Reading a Nanobody Interface on NusB, One Mutation at a Time

The target is NusB, a bacterial transcription antitermination protein, and the binder is a nanobody of 118 residues. Residues are numbered sequentially along each chain as shown, so the nanobody numbers follow no antibody scheme.

Target sequence: MATTQGVQNRRRSREIALQVLYSLAQGNVSYDQTFDMYVHEAPLVQAYALKLIQGVQAHQDAILAEVGAHTENWGIDRVAVVDRVILSIAVFEMKYGKPPIKTAIAANEAVELAKEFGGAESGSFVNGVLRGVGGAGD

Starting nanobody sequence: EVQLVESGGGLVQAGGSLRLSCAASGSISPFSRRRWYRQAPGKQRELVASISPLGITDYVDSVKGRFTISRDNAENTLYLQMNSLKPEDTAVYYCWDGYRRGEPYEYWGQGTQVTVSS

Structure prediction before any mutation:
Amino acid sequence: MATTQGVQNRRRSREIALQVLYSLAQGNVSYDQTFDMYVHEAPLVQAYALKLIQGVQAHQDAILAEVGAHTENWGIDRVAVVDRVILSIAVFEMKYGKPPIKTAIAANEAVELAKEFGGAESGSFVNGVLRGVGGAGD
Amino acid sequence: EVQLVESGGGLVQAGGSLRLSCAASGSISPFSRRRWYRQAPGKQRELVASISPLGITDYVDSVKGRFTISRDNAENTLYLQMNSLKPEDTAVYYCWDGYRRGEPYEYWGQGTQVTVSS
């Protein structure tokens, strides 16, 4: 069973990863500037945030293809940037995490990120996409 | 503890404009969501506008195109620009700050009266 502190550390890391990846996608920062956004966090928070940031970037094409396959008729380019980033973090954790997390956990964390950071429809949208990505196999 | 204080309310004729401000007296998480609610006499409090930490905004349909929510994180201030005001916009307007991750919290302002006469 994960510790309460460990759960909170990972949730903080996801918030950081979202802010960093969103800022990069909007062209607001260069990659070299991104560490300054979380340098003051606890070491374990920093480490997992970096893993998420680098992992999403390293797998970006595959992640966006997987997400795009589950966005019905809109395609990935019409997904709101905040939702796309939330989905990318979740899909990275589901497919490339060591160990990978279960769909239900990834979807819950993504919905909570969407409620905090996204628009009014972001929670239902990200949940629907991640249930599709996870399929019957999780 | 954070205190939220609204200002900028008042009496205005239909078609007019007001700008509401909400100042915070303490530390607010950079990851919090901020909102404006309103409550007309005899009605339930309703969400008017919401802005995420990333600047993503949402509005109730009745104010879309007329109201603009914004935030200044450096000054810990939330704004609501209200244009093309209608008598139906008459209410007490409340600012709200909420954070639901980690150590959650929710703060409400005391409210400011907006009255739109015909």
């Amino acid at each position: 069973m994960a510790t309460t502190q460990g759960v909170q550390n990972r949730r903080r890391s996801r918030e950081i990863a979202l802010q960093v990846l969103y800022s990069l996608a909007q062209g607001n920062v260069s990659y070299d500037q991104t560490f300054d956004m979380y340098v003051h966090e606890a070491p374990l928070v920093q480490a997992y945030a970096l893993k998420l940031i680098q992992g999403v970037q390293a797998h970006q094409d595959a992640i966006l293809a997987e997400v795009g396959a589950h966005t019905e008729n809109w395609g990935i380019d019409r997904v709101a940037v905040v939702d796309r980033v939330i989905l990318s973090i979740a899909v990275f954790e589901m497919k490339y995490g060591k160990p990978p997390i279960k769909t239900a956990i990834a979807a819950n964390e993504a919905v909570e990120l969407a409620k905090e950071f996204g628009g009014a429809e972001s929670g239902s949208f990200v949940n629907g996409v991640l249930r599709g990505v996870g399929g019957a196999g999780d | 503890e954070v205190q939220l204080v609204e200002s900028g309310g008042g009496l205005v004729q239909a078609g007019g404009s007001l700008r509401l401000s909400c100042a915070a007296s303490g530390s607010i998480s950079p990851f919090s969501r901020r909102r404006w609610y309103r409550q007309a006499p005899g009605k339930q409090r309703e969400l008017v506008a919401s802005i995420s930490p990333l600047g993503i905004t949402d509005y109730v349909d009745s104010v879309k195109g007329r109201f603009t929510i914004s935030r200044d994180n450096a000054e810990n201030t939330l704004y609501l620009q209200m244009n093309s005001l209608k008598p139906e916009d008459t209410a007490v307007y409340y600012c709200w700050d909420g954070y639901r991750r980690g150590e959650p919290y929710e703060y409400w302002g005391q409210g400011t009266q907006v009255t739109v006469s015909s």

The structures here are computer models, and the binding outcomes are likewise computed estimates; nothing has been measured in the laboratory.

The site on NusB combines helix and loop. Helical residues R11, R12, E15, L18, Q19, Y22 and V82 offer a mix of charge and grease, while E116 and F117 lead into a small-residue loop, G118 to A120. In the starting nanobody, CDR1 supplies F31 and R33. CDR2 supplies S52, P53, L54, I56 and D58, which lie over F117, its greasy neighbors and the loop. CDR3 supplies Y99, R100 and R101, close to the charged residues. Each candidate below is compared with the template, meaning the best design so far.

What should happen with F31L? In the template, F31 in CDR1 rests against R12, E15, Q19 and F117 of the target.

Result: The mutation is predicted to be tolerated, ranking about level with the template, which stays unchanged. L31 keeps only F117, and R100 loses its backbone hydrogen bond to E116. The aromatic ring's wider contacts therefore seem to add little to the prediction.

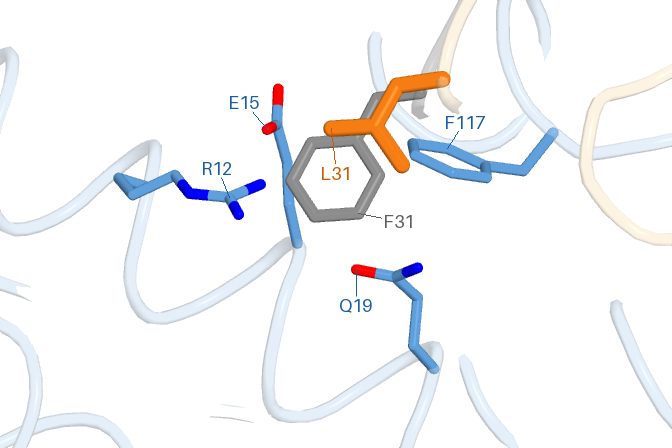
Close-up of F31L, with the old side chain in gray, the new one in orange and target residues R12, E15, Q19 and F117 in blue. Throughout, dashed lines are the polar contacts of just the one model drawn; the text follows the consensus of the predictions, so the two can differ.

What if the CDR1 arginine becomes greasy, as in R33L? The R33 side chain hydrogen-bonds to the target backbone at K115, E116 and G118, and its own backbone bonds to E116.

Result: This is predicted to be strongly damaging, and the template stays. The model gives no reliable placement for the variant, so new contacts cannot be read. A likely reason is that leucine's nonpolar side chain cannot replace arginine's hydrogen bonds.

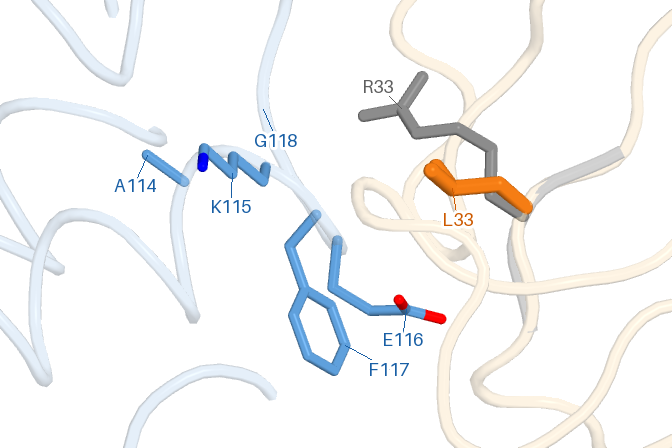
Close-up of R33L, the variant laid onto the earlier design's pose, with target residues A114, K115, E116, F117 and G118.

Does keeping the positive charge suffice at this position? The candidate is R33K, tested against the same hydrogen bonds to K115, E116 and G118.

Result: It ranks far worse than the template, which is kept. Again there is no trustworthy pose to inspect. Lysine preserves the charge but has fewer hydrogen-bonding groups than arginine, which may be why charge alone is not enough.

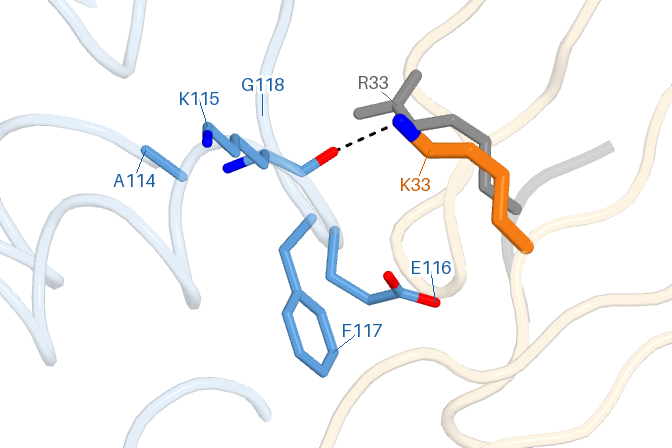
Close-up of R33K, with target residues A114, K115, E116, F117 and G118.

Back at position 31, what does a hydroxyl on the ring do? F31Y starts from the phenylalanine that touches R12, E15, Q19 and F117.

Result: The change is predicted to be harmless, with a rank close to the template's, and F31 remains. Y31 touches only Q19. Elsewhere, R33 loses its hydrogen bond to the E116 backbone, Y99 its bond to E15, and R100 its backbone bond to E116. The contacts don't explain why so many losses cost so little.

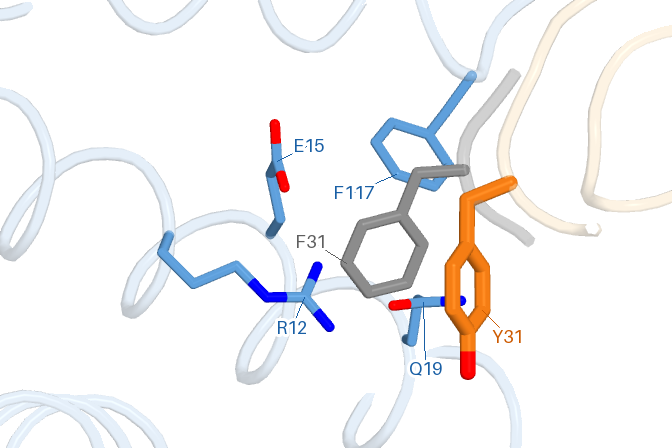
Close-up of F31Y, with target residues R12, E15, Q19 and F117.

Now three mutations arrive together: F31I + Y99R + R101S. F31 has the contacts already described, and Y99 in CDR3 hydrogen-bonds to E15. R101 forms salt bridges with E15 and E109 and bonds to the backbone of R11, but its charge also sits near the like charge of R11.

Result: The combination is predicted to be advantageous, and all three mutations enter the template. None of the new side chains shows a steady contact with the target, while R100 now touches E116 but loses its backbone hydrogen bond there. Removing R101's like charge near R11 may help, but the three mutations are not separated, so none can take the credit.

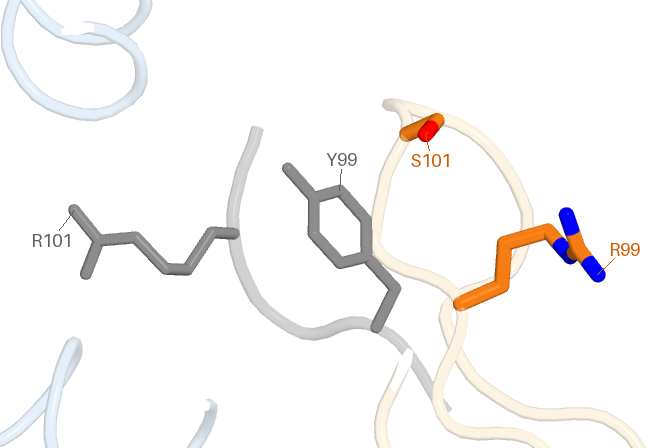
Close-up of R101S and Y99R, the old binder laid onto the new pose, with no target residue near enough to be drawn.

Would a large aromatic side chain in CDR2 gain more from the greasy patch? The candidate is P53F; P53 touches E116 and F117 of the target.

Result: It is predicted to be very harmful, and P53 is retained. The variant has no dependable pose. Phenylalanine is much larger than proline, so a lack of room beside F117 is a plausible cause.

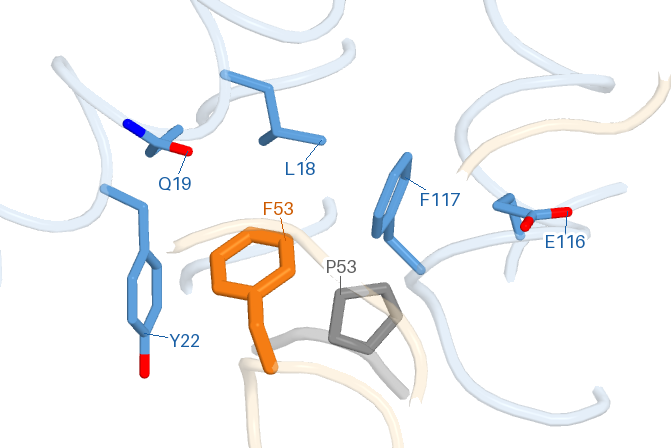
Close-up of P53F, with target residues L18, Q19, Y22, E116 and F117.

What about S52M, also in CDR2? The small S52 side chain hydrogen-bonds to the backbone of F117 and touches that residue.

Result: Predicted affinity is much lower, so the template keeps its serine. No pose is reliable enough to show what M52 touches. Methionine is bulkier and cannot replace serine's side-chain hydrogen bond, and either difference could account for the drop.

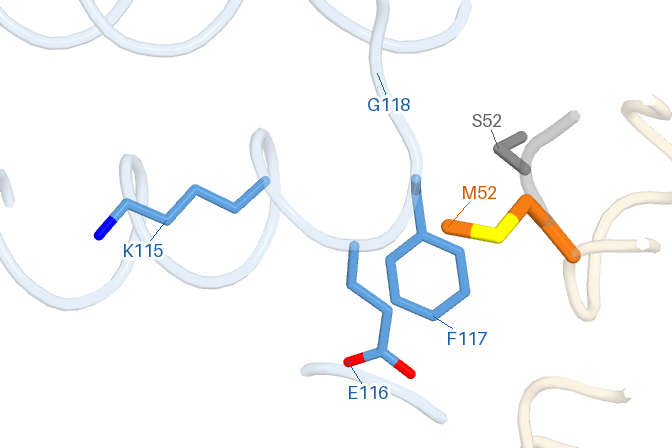
Close-up of S52M, with target residues K115, E116, F117 and G118.

Can one greasy side chain stand in for another of the same size? In L54I, the CDR2 leucine being replaced sits against Y22, V82 and F117.

Result: Surprisingly, the candidate ranks far worse, and L54 stays. I54 still meets Y22, V82 and F117, and even adds L18. The listed contacts do not explain the fall; they show only that touching the right residues is no guarantee of a good prediction.

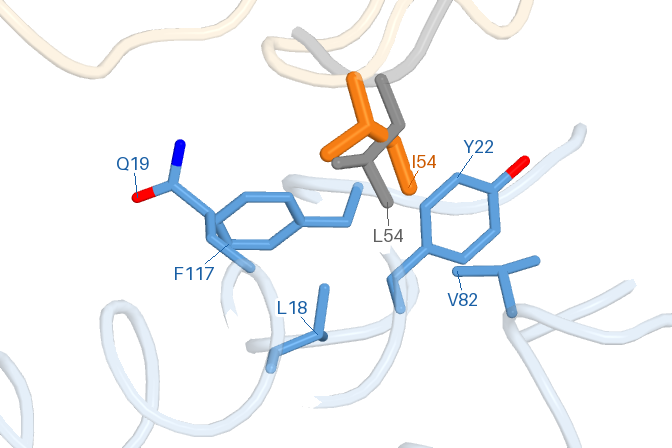
Close-up of L54I, with target residues L18, Q19, Y22, V82 and F117.

What follows from reversing a charge in CDR3? The candidate is R100E, and R100 forms a salt bridge with E116 in the template.

Result: Despite giving up that salt bridge, the mutation is predicted to be helpful and joins the template. E100 makes a backbone hydrogen bond to E116. Nearby, R99 gains a salt bridge with E15 and touches E116, while I31 now reaches F117. The new pairing of opposite charges at R99 and E15 may offset the one that was lost.

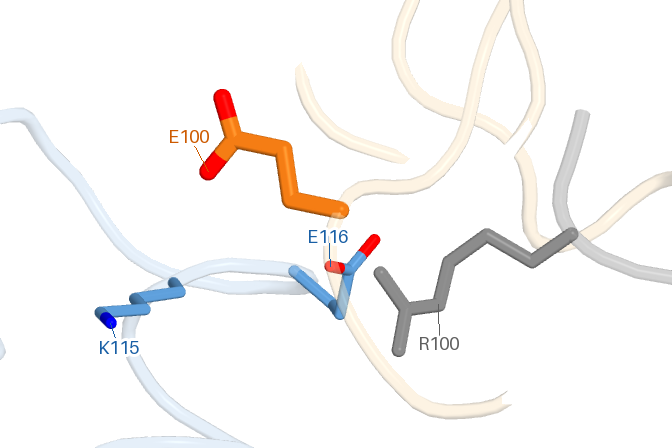
Close-up of R100E, the old binder laid onto the new pose, with target residues K115 and E116.

Can a position with no steady contact be put to use? G102T changes a CDR3 glycine that has none.

Result: The candidate ranks better than the template, and T102 is carried forward. The threonine now touches Q8 of the target. The likely gain is simple: glycine has no side chain to offer, whereas threonine brings a small, partly polar one.

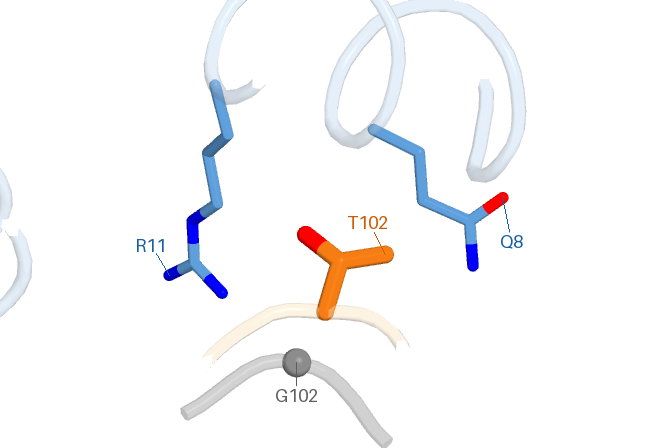
Close-up of G102T, with target residues Q8 and R11.

If S52 needs a hydrogen-bonding group, will asparagine serve? S52N replaces the serine that bonds to the F117 backbone and touches F117.

Result: The swap is predicted to be severely damaging, and S52 stays. N52 keeps both the hydrogen bond and the F117 contact, L54 gains Q19, and E103 gains a hydrogen bond to Q8. However, I56 loses G118, and D58 loses its contact with G119 and its hydrogen bond to the A120 backbone. Asparagine's larger size may disturb these CDR2 neighbors.

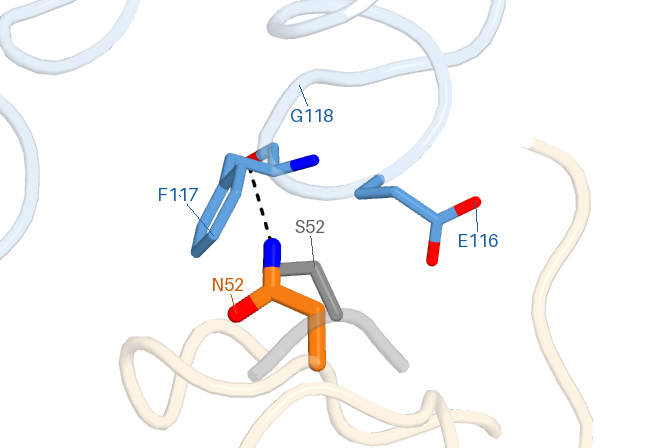
Close-up of S52N, with target residues E116, F117 and G118.

Could an aromatic ring suit the greasy patch better than leucine? The candidate is L54Y; in the template L54 lies against L18, Y22, V82 and F117.

Result: It ranks worse, and the leucine is kept. Y54 holds on to Y22, V82 and F117 but loses L18. S52 no longer touches F117, and R99 now lies near the like charge of R12. Tyrosine is larger and more polar than leucine, which may make it a poorer fit here.

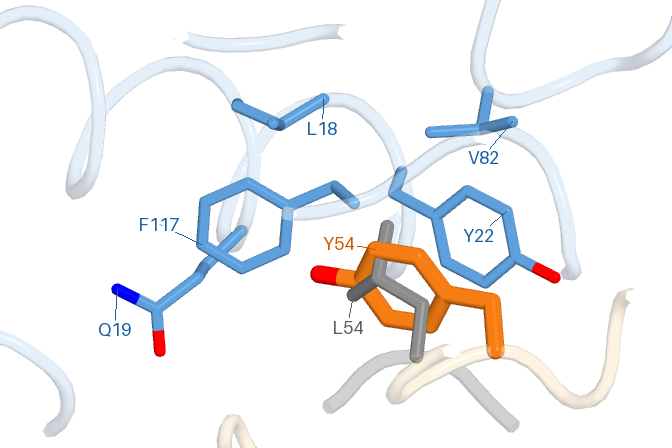
Close-up of L54Y, with target residues L18, Q19, Y22, V82 and F117.

How does a triple change, P53L + I56A + T102S, fare? P53 touches F117, I56 touches V82 and G118, and T102 touches Q8.

Result: Together the mutations are predicted to be highly damaging, and none is adopted. L53 still meets F117, A56 keeps G118 but not V82, and S102 shifts from Q8 to R11. L54 also loses V82. The smaller alanine probably explains the missing V82 contact at position 56, but the overall drop cannot be assigned to any one mutation.

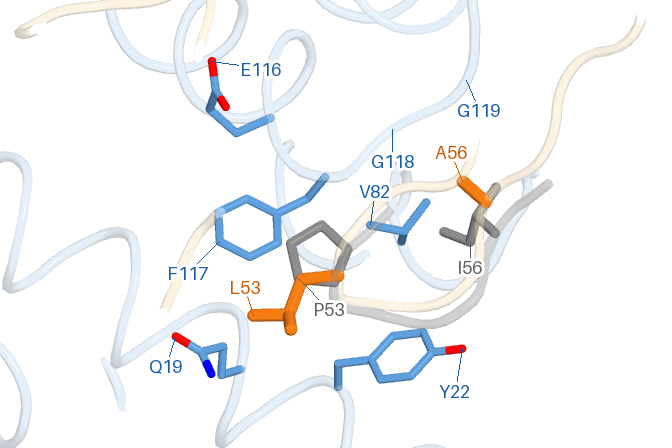
Close-up of I56A and P53L, with target residues Q19, Y22, V82, E116, F117, G118 and G119.

Another trio is P53T + L54V + S101H. P53 touches F117, and L54 covers L18, Y22, V82 and F117. S101 touches E116 and hydrogen-bonds to it, through its backbone as well.

Result: Predicted affinity is far lower, and the template is unchanged. T53 keeps F117, but V54 retains only Y22 and F117. H101 keeps the backbone hydrogen bond to E116, adds one to R11, and touches R11 and E112; I31 gains E15 and Q19. Valine's smaller size may account for the lost contacts at position 54, though the blame cannot be divided among the three.

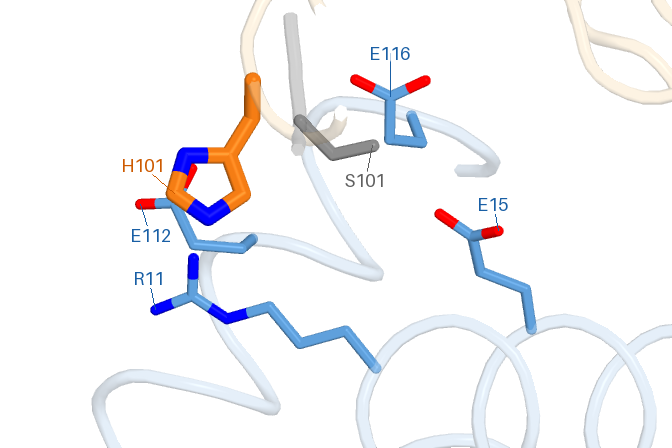
Close-up of S101H, with target residues R11, E15, E112 and E116.

Is there space for a ring at position 56? I56F replaces an isoleucine that touches V82 and G118.

Result: The mutation is predicted to be very harmful, so I56 remains. F56 touches Y22 and V82 but no longer G118. The larger aromatic side chain probably sits less well against the small glycine.

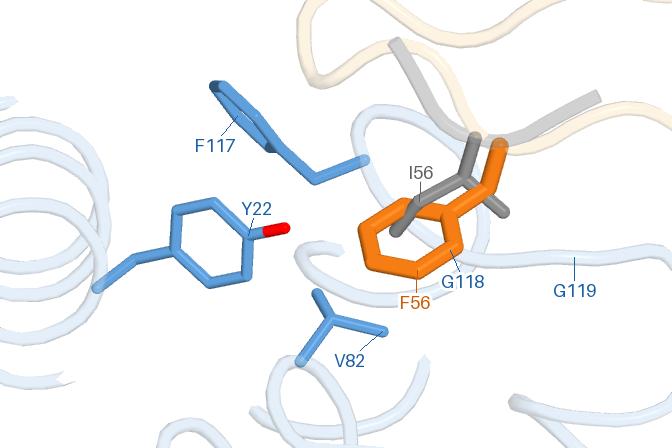
Close-up of I56F, with target residues Y22, V82, F117, G118 and G119.

What does proline do in place of the CDR1 arginine? In R33P, the residue being replaced hydrogen-bonds through its side chain to the backbone of K115, E116 and G118.

Result: The candidate ranks far worse, and R33 is kept. The pose is too uncertain to interpret. Proline's side chain has no hydrogen-bonding group, so the loss of arginine's bonds is again the likeliest reason.

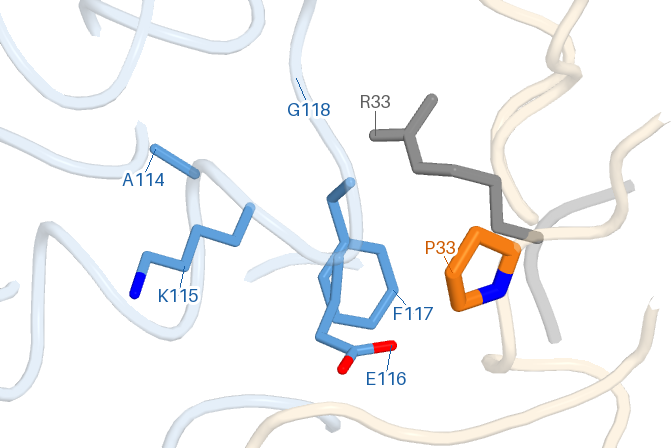
Close-up of R33P, with target residues A114, K115, E116, F117 and G118.

Does the glutamate in CDR3 matter, or only its backbone? E100V tests this, since the one listed contact of E100 is a backbone hydrogen bond to E116.

Result: The change is predicted to be strongly damaging, and the template keeps E100. No confident placement emerges for V100. Valine removes both charge and polarity, so the glutamate side chain appears to matter, although the contacts do not show how.

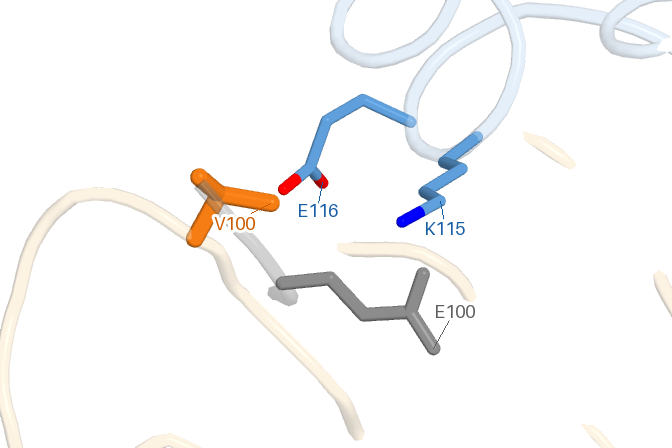
Close-up of E100V, the variant laid onto the earlier design's pose, with target residues K115 and E116.

The best design overall is therefore the template carrying F31I + Y99R + R100E + R101S + G102T. It ranks far better than the starting nanobody, and its modeled interface is confident.

Final nanobody sequence: EVQLVESGGGLVQAGGSLRLSCAASGSISPISRRRWYRQAPGKQRELVASISPLGITDYVDSVKGRFTISRDNAENTLYLQMNSLKPEDTAVYYCWDGRESTEPYEYWGQGTQVTVSS

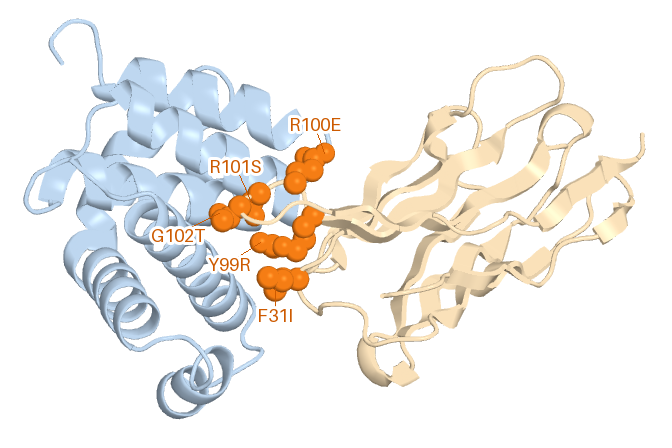
The whole final complex, with the target in pale blue, the binder in pale orange and the side chains that differ from the start as orange spheres.

What, then, does this NusB site want from a binder? The predictions favor an arginine at position 33, whose side chain hydrogen-bonds to the backbone of K115, E116 and G118; leucine, lysine and proline all fail there. They favor a small, hydrogen-bonding serine at 52, beside F117, since both larger replacements do badly. At 54 they favor leucine against L18, Y22, V82 and F117. Isoleucine and tyrosine each rank lower there, and valine appears only in a failed combination.

Position 56 suits isoleucine, between V82 and G118. Phenylalanine is harmful, while alanine was tried only alongside other changes. Proline at 53 is the safest choice against F117: phenylalanine fails alone, and leucine and threonine fail only in company. D58, which holds G119 and A120, was never varied, so its importance is inferred from its contacts.

In CDR3, the predictions favor glutamate at 100 over arginine or valine, and threonine over glycine at 102, where it reaches Q8. R99 pairs with E15 and S101 bonds to E116 in the final model, but both arrived in a group, so their separate value is unproven. Position 31 is forgiving: leucine and tyrosine match phenylalanine, and isoleucine came in with that same group.

The main things to avoid are bulk in CDR2 at positions 52, 53 and 56, and any loss of arginine at 33. Matching a contact list is not enough, as L54I and S52N both show.